Shaping a nanobody around an isoleucine on an archaeal L7Ae-family protein

An isoleucine sits near the end of a helix, with a lysine beside it and a tyrosine one turn away. It is the centre of the site explored here, on an archaeal protein of the ribosomal L7Ae/L30e/S12e/Gadd45 family. The binder is a nanobody, and residues are numbered sequentially along each chain, with no antibody numbering scheme. Every structure and every effect on binding here is a computer prediction, not a measurement.

The target sequence: MIDLIKEVKDTLKDGKVVLGAEQTTKLMKQGKLNKVFLSSNCKEDVQKDLQKYAKISKVKLVNLSIPNKELGIICKKPFSISMIGVLE

The starting nanobody: DVQLQESGGGLVQAGGSLRLSCAASGSISSFNVMGWWRQAPGKEREFVARINRRGRTVLADSVKGRFTISIDSAENTLALQMNRLKPEDTAVYYCFAMSEGEYWGQGTQVTVSS

Co-folded model of the target and the binder:
């Protein structure tokens, strides 16, 4: 069994991440990501472009079991976070 | 305005090799990611390989060790070297490129006879 929340925390500790849907989607189109974590409540219209380009370029999308408010807390941010892009 | 043109497809016996090329109408350096998908008759398209600007590659498990993807900046082409071909590799191979949008070639047929 994989502990996805621990994986997120370990990834954040490494510091090679981008936070938020807009920046994550931009970097996806630029081919700079190897993986993306998605909050459980990331809206379909928000992730539409991300899903398209991740499929085409075979970048892994990881669906988390926690909502964007909790993900924001894990990222130690005062705002909700729906996406974490992992830089390659 | 961007056009991708595949070449190098054909008929080859199992165990043989084939090199596919994909030429772009503009500079290939304008793309962030390029790669290949394929579609066998009656099957969904499947990912084959991609390469990014920094030379980082990803290959499908089914082709690792047999296929190599590369960019030839001097020729302004993307290449797919396919070695030890199997009948299961028979498909139409499509070149793709990504920047702010996505672009696809028309496809080139690869047929591997047993």
């Amino acid at each position: 069994m994989i502990d996805l929340i621990k994986e997120v925390k370990d990834t954040l500790k490494d510091g090679k991440v981008v936070l938020g849907a807009e920046q994550t989607t931009k970097l996806m189109k630029q081919g700079k990501l190897n993986k993306v974590f998605l909050s459980s409540n990331c809206k379909e219209d928000v992730q539409k472009d991300l899903q398209k380009y991740a499929k085409i370029s075979k970048v892994k999308l990881v669906n988390l079991s926690i909502p964007n408010k909790e993900l924001g807390i894990i990222c130690k941010k005062p705002f909700s976070i729906s996406m974490i892009g992992v830089l390659e | 305005d961007v056009q991708l043109q595949e070449s190098g497809g054909g008929l080859v016996q199992a165990g043989g090799s084939l090199r596919l090329s994909c030429a772009a109408s503009g500079s290939i350096s304008s793309f962030n990611v390029m790669g290949w998908w394929r579609q066998a008759p009656g099957k969904e398209r499947e990912f084959v390989a991609r390469i990014n600007r920094r030379g980082r590659t990803v290959l499908a498990d089914s082709v690792k060790g047999r296929f190599t993807i590369s960019i030839d900046s001097a020729e302004n082409t993307l290449a797919l070297q396919m070695n030890r071909l199997k009948p299961e590799d028979t498909a139409v191979y499509y070149c793709f490129a990504m920047s702010e949008g996505e672009y696809w070639g028309q496809g080139t047929q690869v047929t591997v006879s047993s």

At the start, the target's Ile56 is surrounded by the nanobody's framework residues Trp37 and Trp104 and its CDR3 residues Phe96, Met98 and Glu102. CDR1 and CDR2 meet the target from Lys29 to Gly31, and CDR2 also reaches Ser57 and Glu88. Each variant is made from the working design, the best so far, and compared with it. Mutations always refer to the nanobody.

What does Arg56Lys do in CDR2? It is predicted to be tolerated, with no real gain. The arginine only grazes the target's Glu88, while the lysine rests against it. Both offer a positive charge near this acidic residue, which may be why they are interchangeable. The working design keeps arginine.

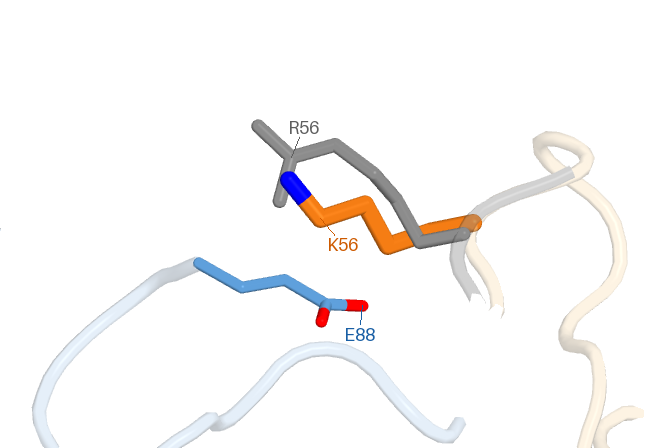
Arg56Lys beside the target's Glu88, with the old side chain in gray, the new one in orange and target residues in blue. In every panel, a dashed line is a polar contact in that particular model; only those that persist from model to model count as bonds in the text.

How do Gly101Leu and Glu102Asn fare together in CDR3? Predicted binding is about the same. Gly101 brushes the target's Tyr53, and the leucine finds no lasting partner. Asn102 stays against the target's Ile56 but gives up the glutamate's packing and salt bridge with Lys52.

Elsewhere, the nanobody's Glu100 gains a salt bridge to the target's Lys29, Asn32 settles against that same lysine, and Arg56 meets Glu88, while Trp37 loses touch with Lys55. The gains and losses may cancel, and neither mutation is kept.

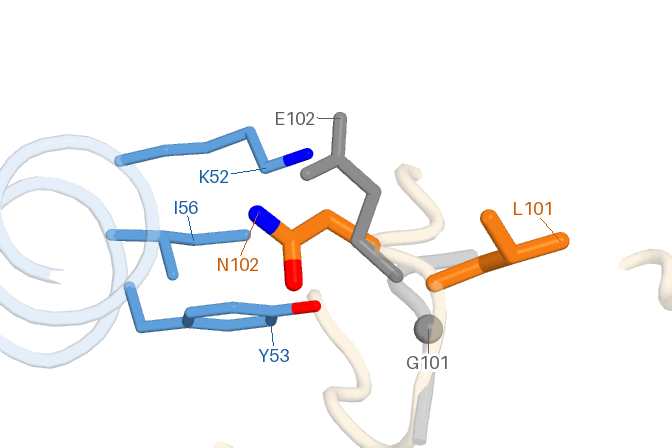
Gly101Leu and Glu102Asn with the target's Lys52, Tyr53 and Ile56.

What about Arg50Gln, in CDR2? It is predicted to be severely damaging. Arg50 hydrogen-bonds to the backbone of the target's Ser57, near the end of the helix, where carbonyl groups tend to welcome a positive donor. With glutamine, the nanobody has no reliable placement on the target. Glutamine can donate hydrogen bonds too, so arginine's reach or charge may be what is missing.

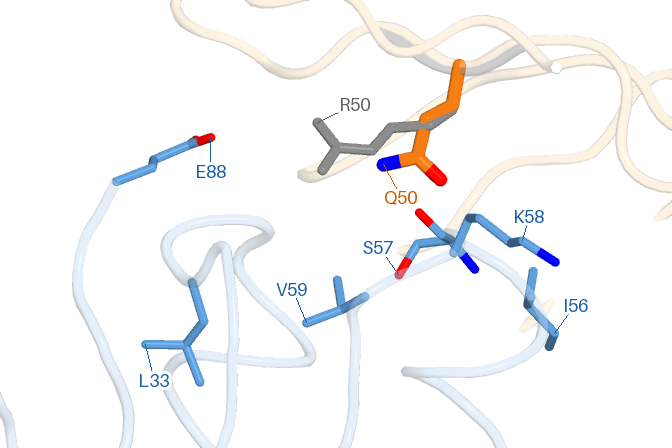
Arg50Gln laid onto the earlier pose, near the target's Ile56, Ser57, Lys58 and Glu88.

What happens with Arg50Glu and Arg54Pro, both in CDR2? The modelled interface deteriorates sharply, and no convincing complex emerges. Glutamate cannot donate Arg50's bond to the target's Ser57, and it reverses the charge. Proline replaces an arginine that only skims the target's Glu88, and it could constrain the loop. The preceding variant suggests that losing Arg50 is explanation enough, so the proline's effect is unknown.

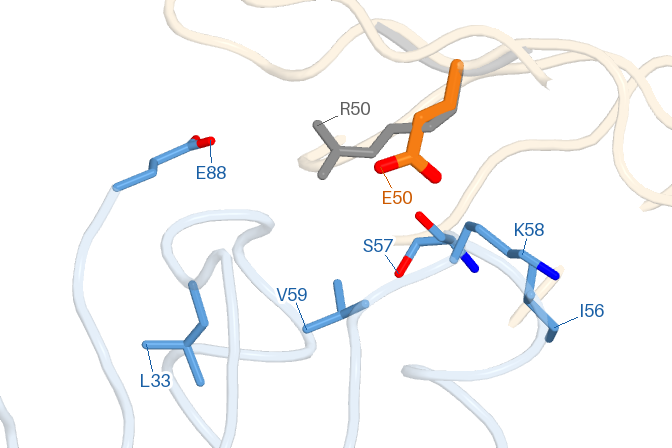
Arg50Glu laid onto the earlier pose, near the target's Ser57, Lys58 and Glu88.

And Arg50Tyr on its own? This is expected to hurt badly, with the nanobody's position again unresolved. Tyrosine is large and has a hydroxyl that could in principle bond to the target's Ser57 backbone, but it is rigid and uncharged. Size and a donor group are apparently insufficient, and Arg50 stays.

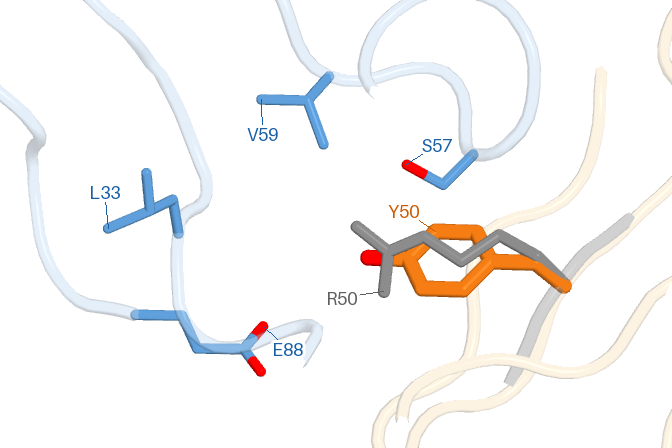
Arg50Tyr laid onto the earlier pose, near the target's Leu33, Ser57, Val59 and Glu88.

How does Met98Ile play out in CDR3? It is predicted to be advantageous. Methionine lies against the target's Lys29, Tyr53, Ile56 and Ser57, and isoleucine keeps all but the serine. Nearby, the backbone of the nanobody's Glu100 switches its hydrogen bond from the target's Tyr53 to Lys29.

The gain evidently does not come from touching more residues. A branched, less flexible hydrophobic side chain may fit better between the target's two helices, or hold CDR3 in a more suitable shape. Met98Ile joins the working design.

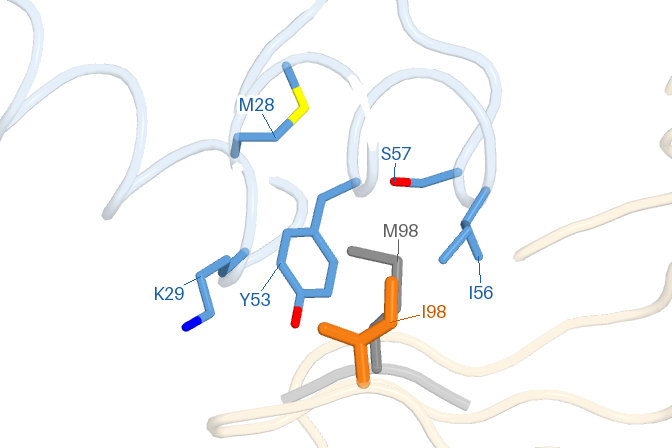
Met98Ile among the target's Met28, Lys29, Tyr53, Ile56 and Ser57.

What comes of pairing Arg50Ile with Asn52Ser in CDR2? Predicted binding is far weaker. In the working design, Arg50 both bonds to and leans on the target's Ser57, while the nanobody's Asn52 bonds to the backbone of Gly31. The variant has no dependable pose in which to trace new contacts. Isoleucine's side chain cannot make arginine's hydrogen bond, which may account for the result and leaves the serine unjudged.

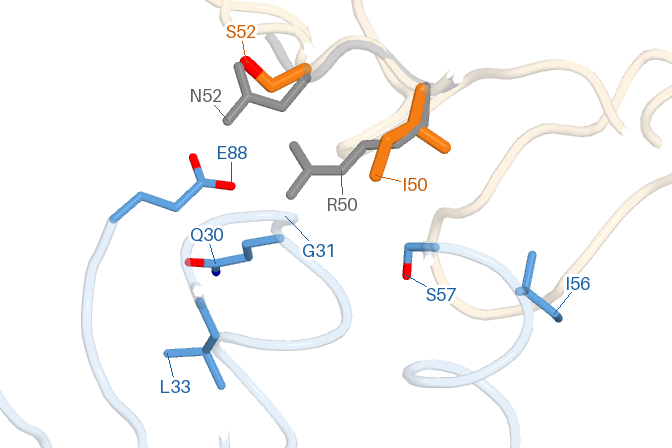
Arg50Ile and Asn52Ser laid onto the earlier pose, near the target's Gly31, Ser57 and Glu88.

What about Asn52Ala in CDR2 with Ile98Gln in CDR3? The pair is predicted to be very damaging, and the complex is no longer well defined. Alanine removes the amide that bonds to the target's Gly31. Glutamine puts a polar group where isoleucine nestles against the target's Lys29, Tyr53 and Ile56. Either could be costly, and this variant cannot separate them.

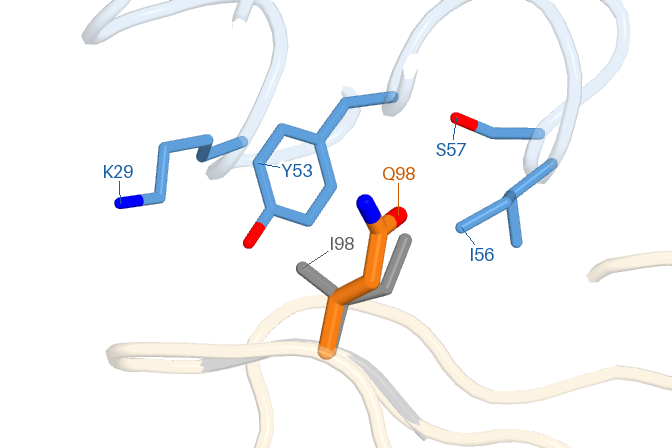
Ile98Gln laid onto the earlier pose, with the target's Lys29, Tyr53, Ile56 and Ser57.

How does the design respond to Arg50Val in CDR2 and Glu102Asp in CDR3? The modelled interface deteriorates drastically, leaving no trustworthy arrangement. Valine is short and cannot supply Arg50's bond to the target's Ser57. Aspartate keeps the charge that pairs with the target's Lys52, though with less reach toward it and Ile56. Since an earlier variant gives up that salt bridge at no net cost, the valine is the likelier cause.

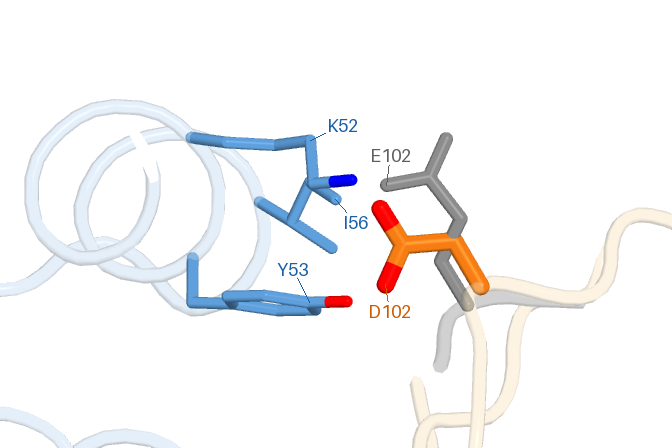
Glu102Asp laid onto the earlier pose, with the target's Lys52, Tyr53 and Ile56.

What does Val58Lys change in CDR2? Predicted binding is essentially unchanged. The valine has no consistent partner in the working design, whereas the longer lysine reaches the target's own Lys58. Any benefit from that contact may be offset by bringing like charges together. Valine stays.

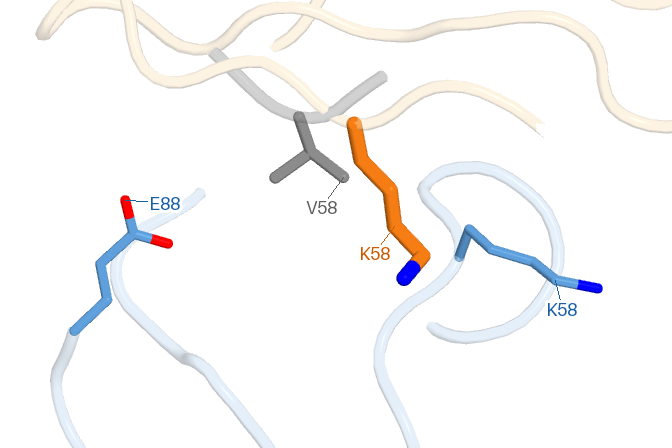
Val58Lys near the target's Lys58 and Glu88.

Where do Asn52His in CDR2 and Glu100Tyr in CDR3 lead? They are expected to hurt, though less drastically than the Arg50 replacements. Histidine keeps the bond to the target's Gly31 backbone and adds contact with Glu88. Tyr100 bonds backbone to backbone with the target's Lys29, which the glutamate's backbone also engages, and lies against Gln30.

The neighbours rearrange. The nanobody's Asn32 moves its hydrogen bond from the target's Lys29 backbone to that of Gln30, and its packing from Gln30 to Gly31. Val33 also meets Gly31, while Ile98 loses Lys29. The two rings may nudge the nanobody out of its better fit, but neither can be blamed alone, and both are dropped.

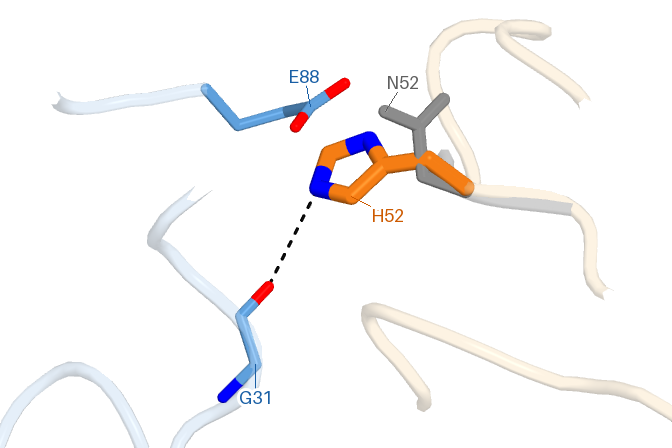
Asn52His near the target's Gly31 and Glu88, with the old binder laid onto the new pose.

What is the effect of Glu102Pro in CDR3? It is predicted to be tolerated. Proline gives up the salt bridge to the target's Lys52 but still rests on that lysine and Ile56, and adds Tyr53. The nanobody's Glu100 gains a backbone bond to Tyr53, while Asn32 loses its bond to Lys29, Ile98 its contact with Lys29, and Trp37 its contact with Lys55.

Together with the earlier asparagine, this suggests that position 102 can do without a charge while it still covers the target's Ile56. With no net gain, glutamate stays.

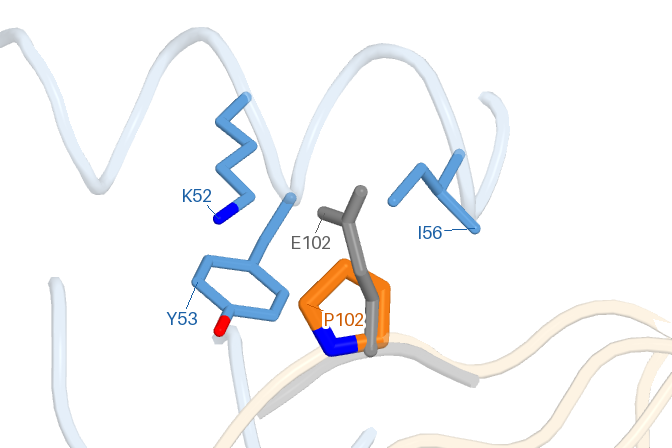
Glu102Pro against the target's Lys52, Tyr53 and Ile56.

How do Asn32Leu in CDR1 and Gly101Phe in CDR3 fare? Predicted binding is much weaker, with no credible docking. Leucine cannot reproduce the asparagine's bond to the target's Lys29 backbone, and it brings a greasy group toward the polar Gln30. Phenylalanine adds a ring where glycine only grazes the target's Tyr53. Leucine at 101 is accommodated in an earlier pair, but phenylalanine may not be, so the cause remains open.

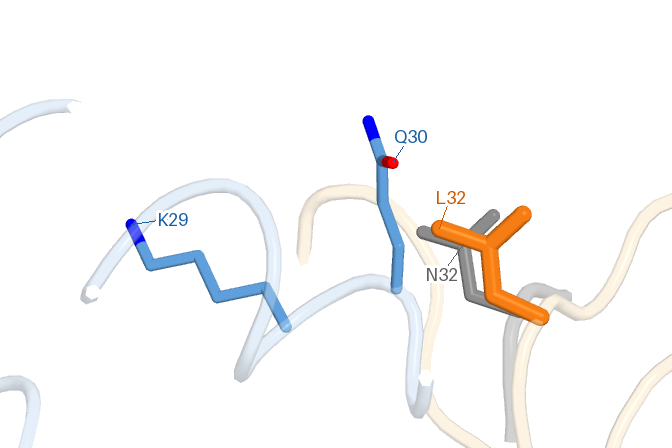
Asn32Leu beside the target's Lys29 and Gln30.

What does Phe96Gln do in CDR3? It is predicted to be highly damaging. The phenylalanine presses on the target's Ile56, and with glutamine the nanobody finds no clear seat. An aromatic ring probably shelters that isoleucine in a way that a flexible polar side chain cannot. Phe96 stays.

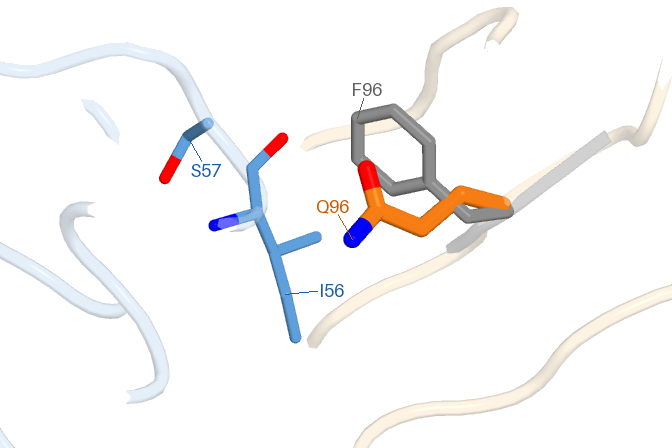
Phe96Gln laid onto the earlier pose, near the target's Ile56 and Ser57.

What follows from Asn32Gly in CDR1 with Asn52Thr in CDR2? The modelled interface improves. Glycine gives up the bond to the target's Lys29 and the packing on Gln30, and only lightly brushes Lys29, Gln30 and Gly31. Threonine rests against Gly31 instead of bonding to its backbone, and the nanobody's Val33 now meets the target's Ser57.

Giving up hydrogen bonds does not itself explain a gain. Perhaps more compact residues let the loops settle around the target's Gly31, which would also fit the poorer results of the pairs containing Leu32 or His52. Neither mutation is tested alone, so they share the credit and enter the working design together.

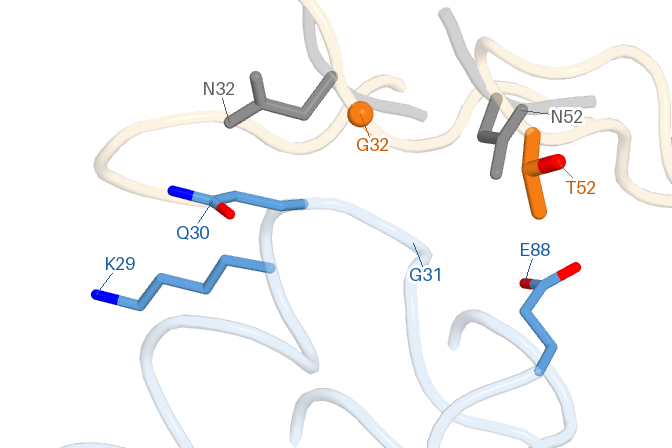
Asn32Gly and Asn52Thr with the target's Lys29, Gln30, Gly31 and Glu88.

What does Ile98Gln do by itself in CDR3? It is expected to hurt a great deal. Isoleucine fits against the target's Lys29, Tyr53 and Ile56, whereas the glutamine variant cannot be placed with any certainty. Since methionine also supports a complex, the position seems to need a hydrophobic side chain. This mutation may also be enough to explain the earlier result with Asn52Ala. Isoleucine stays.

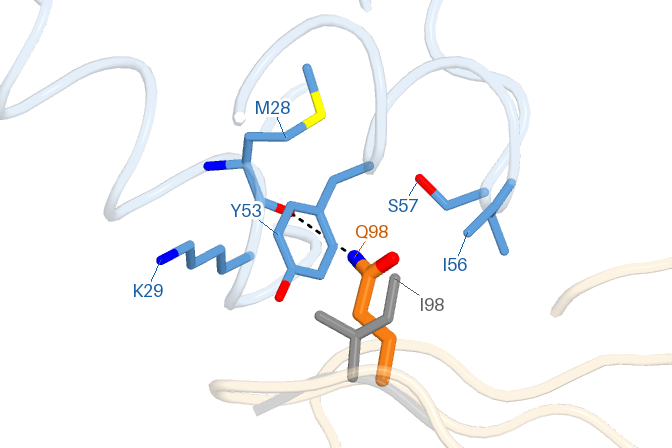
Ile98Gln laid onto the earlier pose, among the target's Met28, Lys29, Tyr53, Ile56 and Ser57.

The best design overall carries Asn32Gly, Asn52Thr and Met98Ile. Its predicted binding is far stronger than that of the starting nanobody, although the modelled interface is only moderately certain.

The final sequence: DVQLQESGGGLVQAGGSLRLSCAASGSISSFGVMGWWRQAPGKEREFVARITRRGRTVLADSVKGRFTISIDSAENTLALQMNRLKPEDTAVYYCFAISEGEYWGQGTQVTVSS

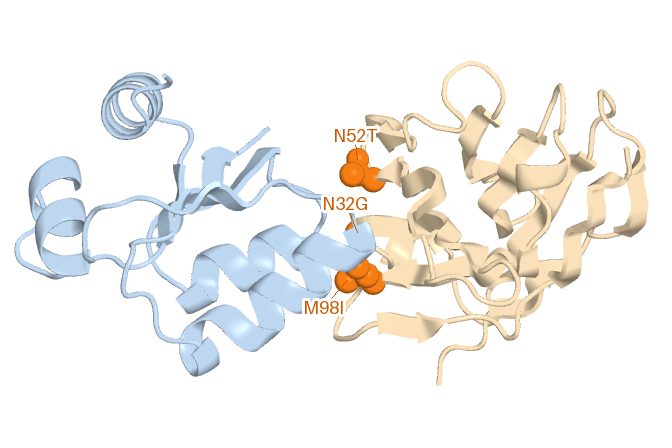
The whole final complex, with the target in pale blue, the nanobody in pale orange and the side chains that differ from the start as orange spheres.

Above all, the predictions favor a hydrophobic collar around the target's Ile56. The nanobody's Phe96 and Ile98 are central to it, with isoleucine preferred over methionine at 98 and glutamine to be avoided at both. Trp37 and Trp104 complete the collar, and Phe47 lies against the target's Lys58, though these framework residues are never varied.

The predictions also favor arginine at nanobody position 50, bonded to the target's Ser57 backbone, as every variant that replaces it fares far worse. Near the target's Gly31, they prefer the compact pair Gly32 and Thr52, and pairs that put bulkier residues at either position do poorly.

The edges are more forgiving. In the final model, the nanobody's Arg56 forms a salt bridge with the target's Glu88 and its Glu102 with the target's Lys52, yet earlier variants change either at no net predicted cost. What this target appears to want is a snug nonpolar fit around its isoleucine, an arginine at the end of that helix, and little bulk beside its glycine.